# Designing a minibinder against 7-cyano-7-deazaguanine synthase

Target, a bacterial 7-cyano-7-deazaguanine synthase: MRKAVVVYSGGMDSSTLLAYVVSQVYKVYAISFNYGQRHKKELDYAKKFAKQFANVVEHKIIDIGVINELVQGSSLTTPAIAVPDGHYALETMKKTVVPNRNAIMLSLACGYAVSLCADRLFVGVHSGDHFIYPDCRPEFIEAIDKAFRLGNQGFASEDFRIVAPFMYSTKADIAKWYMF

Starting minibinder, 75 residues: RFSERQLERIEIFIRVLFRLARKNSGSEEAAEELLQLAKDPDTTVDEVIEAMRRVFKGNPSAEALIEYFRYLLSR

This is the structural model for those sequences.
Amino acid sequence: MRKAVVVYSGGMDSSTLLAYVVSQVYKVYAISFNYGQRHKKELDYAKKFAKQFANVVEHKIIDIGVINELVQGSSLTTPAIAVPDGHYALETMKKTVVPNRNAIMLSLACGYAVSLCADRLFVGVHSGDHFIYPDCRPEFIEAIDKAFRLGNQGFASEDFRIVAPFMYSTKADIAKWYMF
Amino acid sequence: RFSERQLERIEIFIRVLFRLARKNSGSEEAAEELLQLAKDPDTTVDEVIEAMRRVFKGNPSAEALIEYFRYLLSR
């Protein structure tokens, strides 16, 4: 049975992602990252949810709070603001966003996937995140996927790919996987 | 009332439930009925969740997913 790593942060999008991947034919390895952004109750709930699935064979929770030592003036608040003109103000963005956060998480998750010889690393990024987070954009996901395949040549599965099912998804795309 | 993003996630969740419950006959029609219920501005969160529970009654995995989904919608 093919192995898949799922980046599972415990919110709506990542919990939907986990359920989506579990419904496929995989041994699922969930990885969660804690950098102080979530309440202890939410983490306990996320653990219980992952345990409902027999093919979730492992759920690792990785403390990456150390990244806060590298980020001056950053806050743990997540910007949920839609940008009216299609652009987030650069100055505000620098002060309210944890820089390079998705890339850091993907790198750690990739190390886990390579150690498992997993064929897939699933991430729950989607189109709304593109305007706020450059490391959630399609071109970045494509580039880091290639970088990880090159950097782990001979150790990673030959079938290894990063997959973002919600990146381009429409109702038709989602319904298609359900029917197959 | 659900936002457009919430409705998208509700649709994905409904379709995952039908796949996990291995419901084949009438699944597309039942899924669409649940989604139309969620799109009705007069429908409450509790009404959508209860409709899901009725469709998947007796399936422990589906019932567990529905309970967590209720938690996510209420925060």

The site on the target was largely helical. It took in the stretch from G10 to Q24, including M12 and the acidic D13, and a mostly aromatic group made up of Y45, F49, Q52 and F53. The target also offered E42, H126, the basic K171, and hydrophobic surface at F166, I174, W177, Y178 and M179.

All structures and outcomes here were predicted computationally, and none was tested in the laboratory. The starting design, which was the first running best, could not be placed reliably on the target.

## Round 1: E28->V/E67->D

The pair E28->V/E67->D was predicted to leave binding about the same. It removed a negative charge from binder helix 2 and shortened an acidic side chain in helix 4. No dependable binding mode emerged, and the starting design stayed the running best.

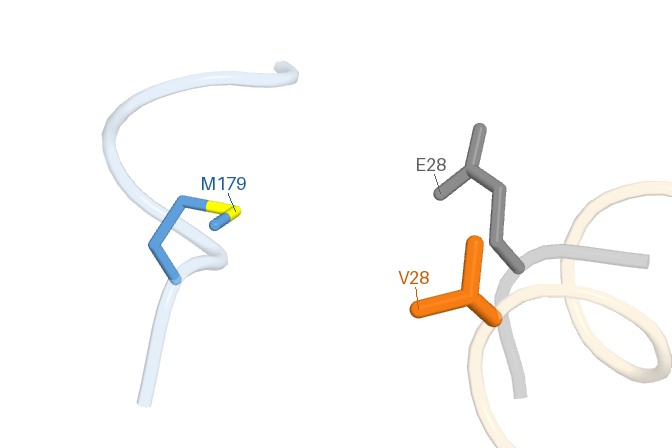
Binder E28->V near target M179, with the old side chain in gray, the new one in orange and the target in blue. Dashes in these pictures mark polar contacts in a single prediction; the discussion ignores those that don't recur across predictions.

## Round 2: R9->K

R9->K made no appreciable difference to predicted binding and was not kept. Lysine preserved a long, positively charged side chain in binder helix 1, and the binder's placement remained uncertain.

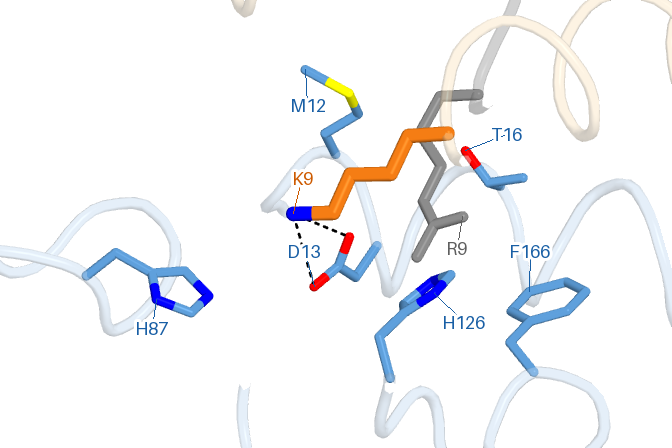
Binder R9->K with target M12, D13, T16 and H126.

## Round 3: L65->K

The computed effect of L65->K was roughly neutral, so the running best stood. A charged side chain replaced a hydrophobic one in binder helix 4, but neither design had a settled interface in which to judge the exchange.

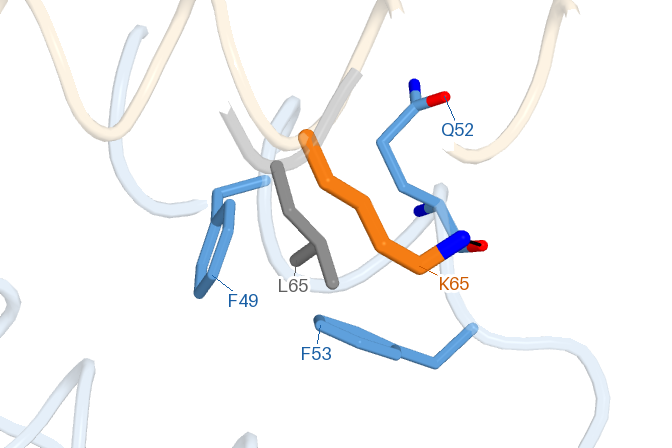
Binder L65->K with target F49, Q52 and F53.

## Round 4: R9->E/I12->P

R9->E/I12->P was predicted to impair binding and was dropped. It reversed a charge in binder helix 1 and introduced proline, which lacks the backbone hydrogen bond donor that a helix relies on. Either could have hurt, and there were no trustworthy contacts to tell them apart.

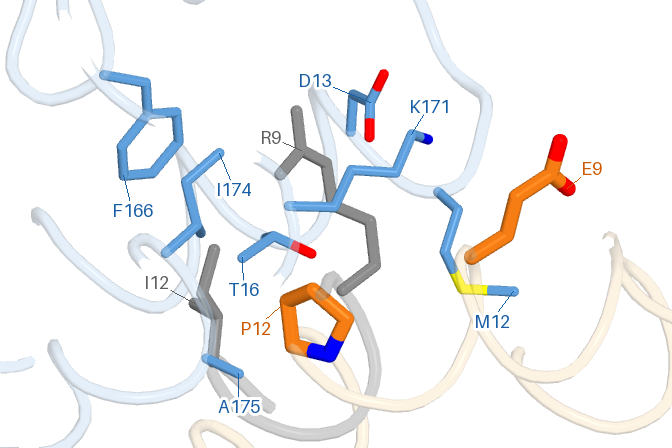
Binder R9->E/I12->P with target M12, D13, F166 and I174.

## Round 5: R75->S

With R75->S, expected affinity was essentially unchanged. Trading the binder's last residue, a loop arginine, for a small polar one produced no clear docking position, and the substitution was set aside.

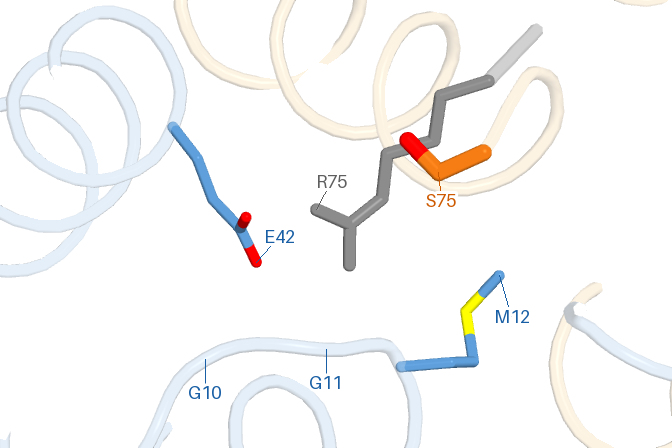
Binder R75->S with target G10, G11, M12 and E42.

## Round 6: R9->E

On its own, R9->E was computed to be unfavorable and was discarded. The charge reversal therefore carried a cost even without the proline of round 4. Since lysine had been tolerated, the negative charge was a plausible cause, although no reliable contacts supported that reading.

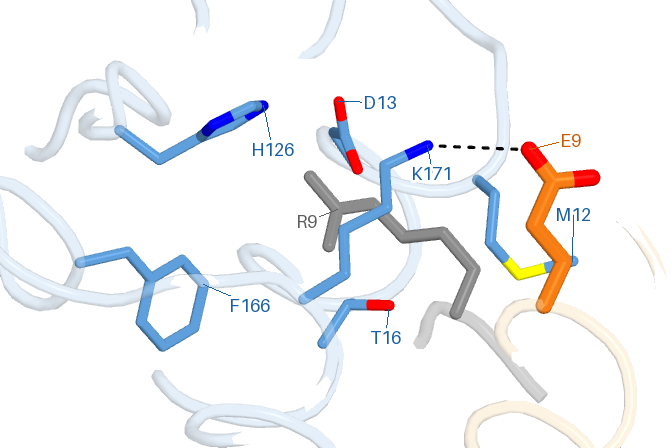
Binder R9->E with target M12, D13, H126 and K171.

## Round 7: S27->D/E67->R

The S27->D/E67->R variant was expected to be a weaker binder than the running best and was not retained. It added an acid to binder helix 2 and reversed a charge in helix 4. With the complex still poorly defined, contacts could not explain the result.

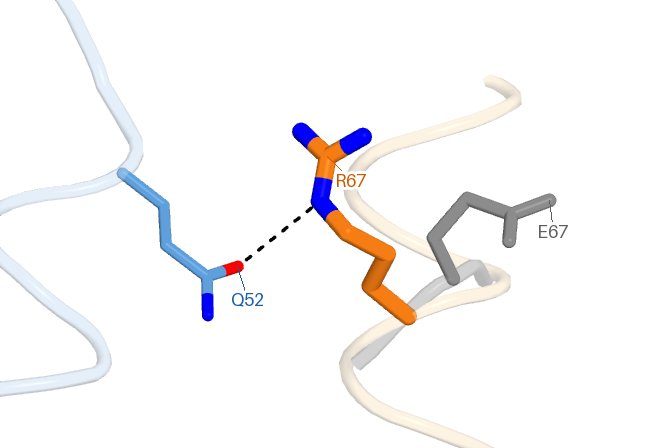
Binder E67->R near target Q52, with the old binder superimposed on the new pose.

## Round 8: R15->F/V16->L

For R15->F/V16->L, the predicted effect was negative. These neighboring substitutions made binder helix 1 more hydrophobic without giving it a definite place on the target. Their separate effects were unknown, and the starting design remained the running best.

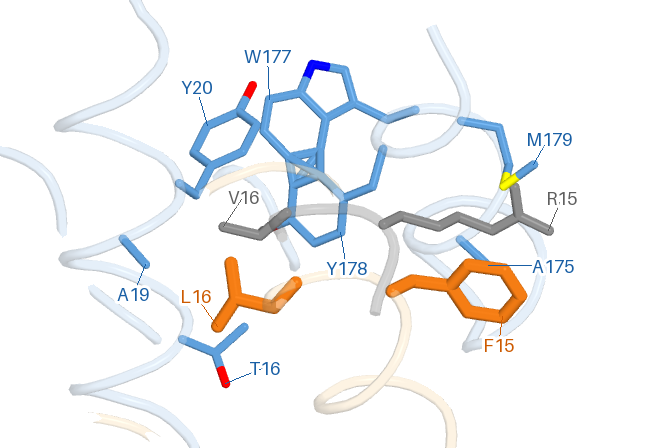
Binder R15->F/V16->L with target T16, A19, Y20, W177 and Y178.

## Round 9: E11->A/L72->Y

E11->A/L72->Y was predicted to improve binding and became the running best. For the first time, the binder took up a well-defined position. Its new Y72, in helix 4, lay against target G11 and E42, while its A11, in helix 1, made no consistent contact.

A tyrosine ring can cover the backbone left exposed by a glycine, and removing the glutamate may have spared helix 1 an awkward charge. Because the substitutions arrived together, neither could be given the credit.

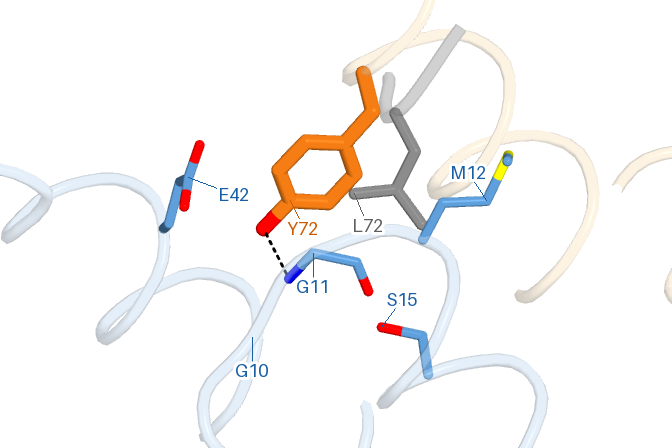
Binder L72->Y with target G10, G11, M12, S15 and E42.

## Round 10: R9->K/A64->N/Y71->D

R9->K/A64->N/Y71->D was expected to reduce affinity sharply and was rejected. In the running best, binder R9 had rested against target M12 and formed a salt bridge with target D13. In helix 4, binder A64 had met target F49, and binder Y71 had covered target E42 and Y45.

The variant no longer docked reliably. Plausibly, asparagine suited the aromatic surface poorly and aspartate was repelled by target E42. Lysine may also have contributed, since its neutral result in round 2 came before there was a defined interface.

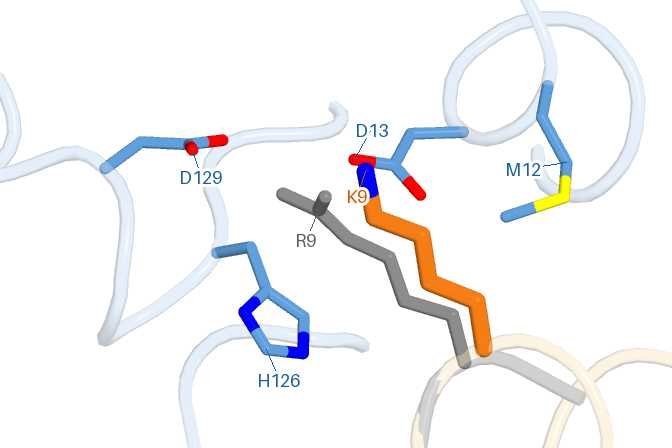
Binder R9->K, overlaid on the earlier design's pose, with target M12, D13, H126 and D129.

## Round 11: R9->T/A64->N

R9->T/A64->N was computed to be unfavorable, leaving the running best in place. The defined binding mode was lost again. Threonine could not reproduce the salt bridge to target D13, and asparagine put a larger, polar group where alanine had touched target F49. Either change might have been responsible.

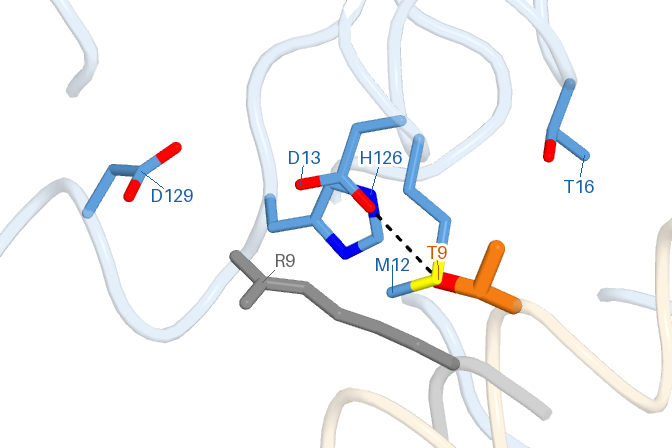
Binder R9->T with target M12, D13, T16, H126 and D129.

## Round 12: L65->I/Y71->L

L65->I/Y71->L gave what was expected to be a weaker binder, and it was not kept. Binder L65 had sat against target S15 and F49, and binder Y71 against target E42 and Y45, whereas the variant's placement was uncertain. Both replacements were hydrophobic, which suggested that shape mattered in helix 4: isoleucine branches close to the backbone, and leucine lacks tyrosine's flat ring and hydroxyl.

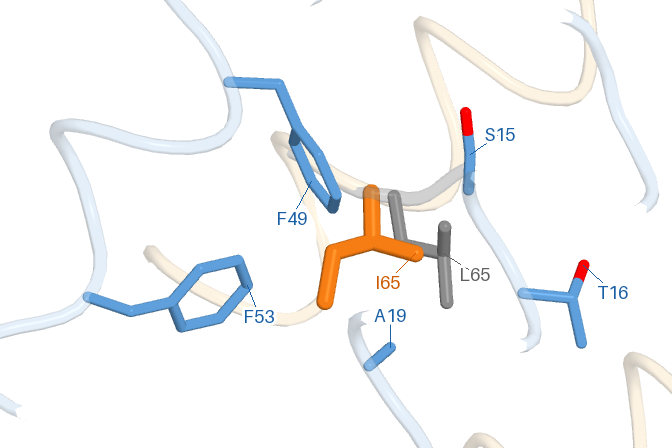
Binder L65->I, overlaid on the earlier design's pose, with target S15, A19, F49 and F53.

## Round 13: R15->Y

R15->Y was expected to enhance affinity and was carried forward. The arginine in binder helix 1 had leaned on target W177 and F180. Tyrosine instead nestled among target Y20, W177 and Y178, with a backbone hydrogen bond to the last. Elsewhere, binder A11 gained contact with target I174 and a backbone hydrogen bond to target Y178, which binder E28 now also reached.

This single substitution suggested that the aromatic cluster suited an aromatic partner. Phenylalanine had brought no predicted gain in round 8, but it came with a second substitution and in a design without a settled interface.

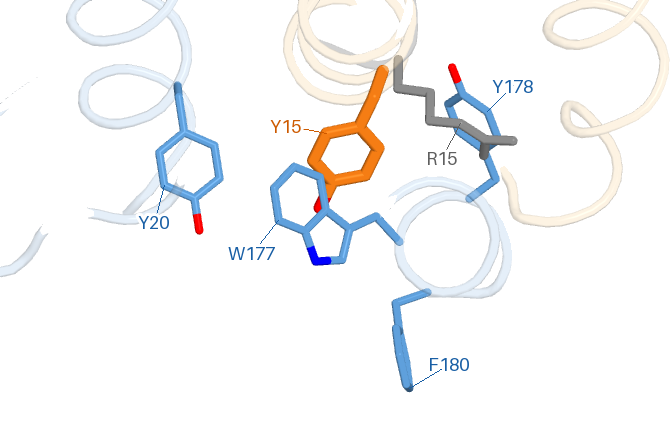
Binder R15->Y with target Y20, W177, Y178 and F180.

## Round 14: Y71->E/Y72->N

The predicted effect of Y71->E/Y72->N was negative, so both tyrosines stayed. Binder Y71 had been in close contact with target Y45, and binder Y72 with target G11 and M12. The smaller polar replacements only grazed those surfaces, and binder E28 lost its contact with target Y178. Reduced aromatic packing along helix 4 was the likely cause, though each ring's share was unresolved.

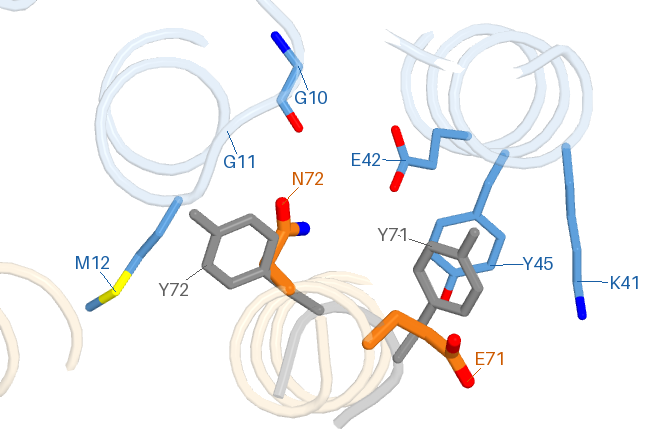
Binder Y71->E/Y72->N with target G10, G11, M12, E42 and Y45.

## Round 15: R9->G

R9->G was predicted to impair binding severely and was discarded. Binder R9 had contacted target H126 and formed salt bridges with target D13 and D129. With glycine there, the binder had no dependable position. Losing the whole side chain removed those interactions, and glycine's flexibility may also have loosened helix 1. The acidic surroundings offered a possible reason for the result with glutamate in round 6, too.

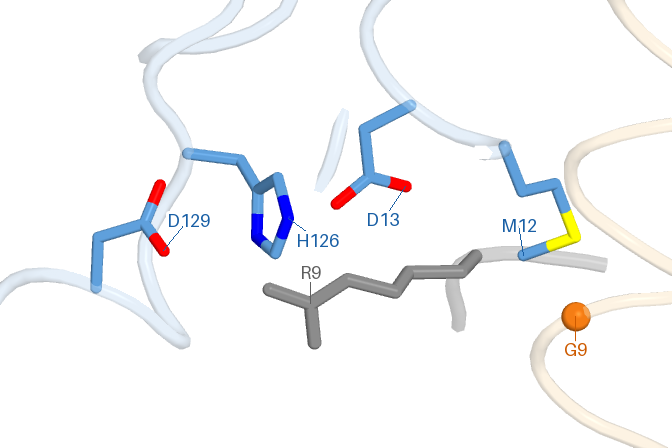
Binder R9->G with target M12, D13, H126 and D129.

## Round 16: E8->D/E67->D

E8->D/E67->D was computed to be favorable and became the running best. In helix 1, binder E8 had brushed target S127 and I174, while D8 lightly touched target K171. In helix 4, binder position 67 gave up a marginal contact with target Y45. Binder F18 and R75 gained contacts with target Y178 and E42, respectively, and binder A11 lost its backbone hydrogen bond.

An acid near the target's lysine may have helped, but such faint contacts at the substituted positions did not clearly explain the gain.

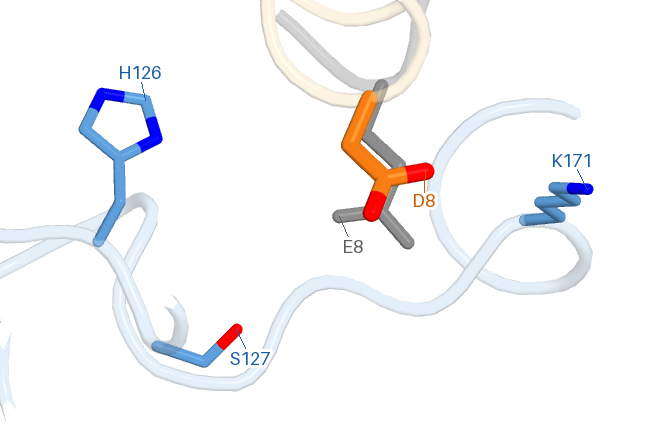
Binder E8->D with target H126, S127 and K171.

## Round 17: E28->R/S61->D

With E28->R/S61->D, the design was expected to be a stronger binder, and both substitutions were kept. Binder R28, in helix 2, lay against target Y178 as the glutamate had. In helix 4, binder D61 made fuller contact with target F53, where serine had only skimmed target Q52 and F53.

Target K171 now formed a salt bridge with binder D8 and was no longer close to the like charge of binder K39. The benefit may thus have come partly from better charge pairing away from either substitution.

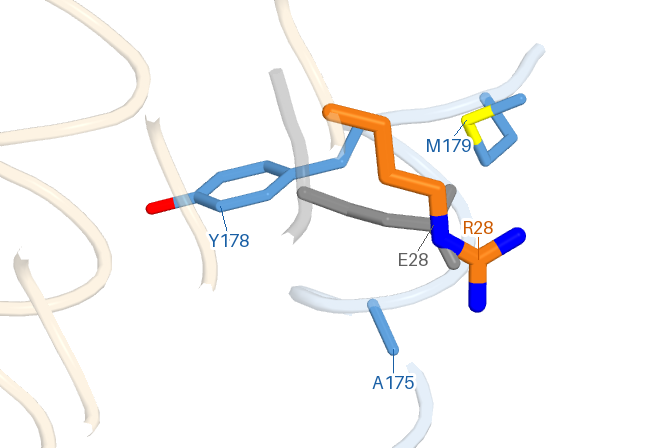
Binder E28->R with target A175, Y178 and M179.

## Round 18: R9->Q/F13->V/R19->E

The predicted effect of R9->Q/F13->V/R19->E was positive, and all three helix 1 substitutions were adopted. Binder Q9 gave up arginine's salt bridges but hydrogen-bonded to target D13 and touched target M12, while binder R5 took over a salt bridge to target D13. Binder V13 made only glancing contact with target M12 and T16, where F13 had pressed against the methionine, and binder Y68 now met that methionine. Binder E19 hydrogen-bonded to target Q24, which arginine had scarcely reached.

In helix 4, binder A64 shifted to target F53, and both it and binder L65 left target F49. Nearby binder residues appeared to compensate for lost interactions, but no substitution was tested alone.

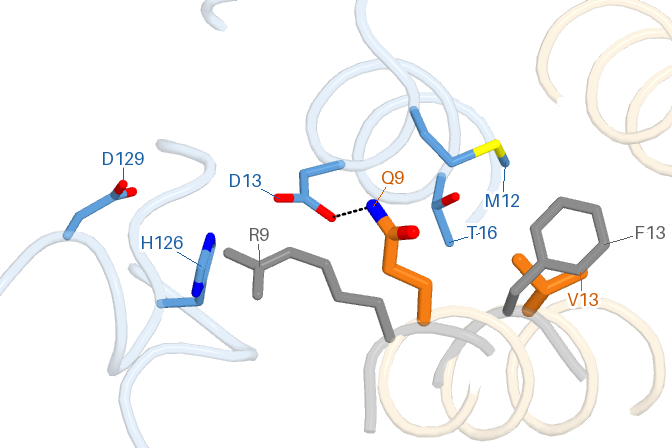
Binder R9->Q/F13->V with target M12, D13, T16, H126 and D129.

## The final design

Round 18 produced the best design overall, with a confidently modelled interface and predicted binding far better than at the start. It combined the substitutions from rounds 9, 13, 16, 17 and 18.

Final sequence: RFSERQLDQIAIVIYVLFELARKNSGSREAAEELLQLAKDPDTTVDEVIEAMRRVFKGNPDAEALIDYFRYYLSR

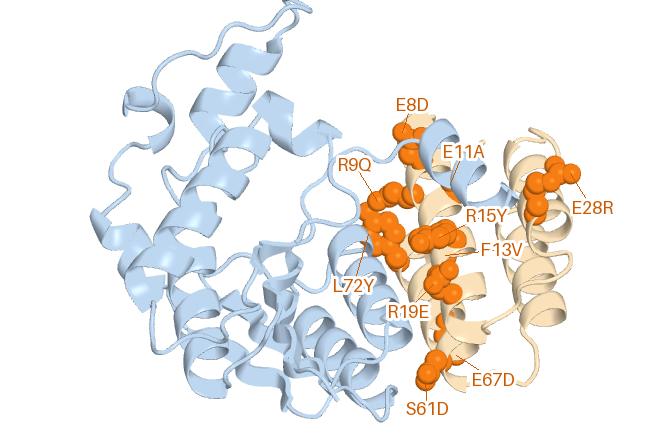
The whole final complex, with the target in pale blue, the binder in pale orange and side chains that differ from the start as orange spheres.

## What this target wants from a binder

The predictions favored an interface carried by binder helices 1 and 4, each with aromatic side chains. The clearest case was tyrosine at binder position 15, set among target Y20, F166, W177 and Y178. In helix 4, they favored keeping binder Y71 against target Y45 and binder Y72 against target M12. Binder Y68 also packed broadly and hydrogen-bonded to the backbone of target G10, although it was never varied. Binder I12, V16, A64 and L65 supplied further nonpolar contact, and binder R28 reached target Y178 and M179 from helix 2.

Among the polar contacts, the predictions favored a long hydrogen bond donor at binder position 9, facing target D13. Arginine served, as did glutamine in a design where binder R5 supplied the salt bridge. The best design also paired acids at binder positions 4 and 8 with target K171, and binder E19 with target Q24.

Glycine and glutamate at binder position 9 were each disfavored on their own. With less certainty, because they were tried only in combinations, the predictions also argued against proline within binder helix 1, asparagine at position 64, and replacing the tyrosines at positions 71 and 72 with smaller, nonaromatic side chains.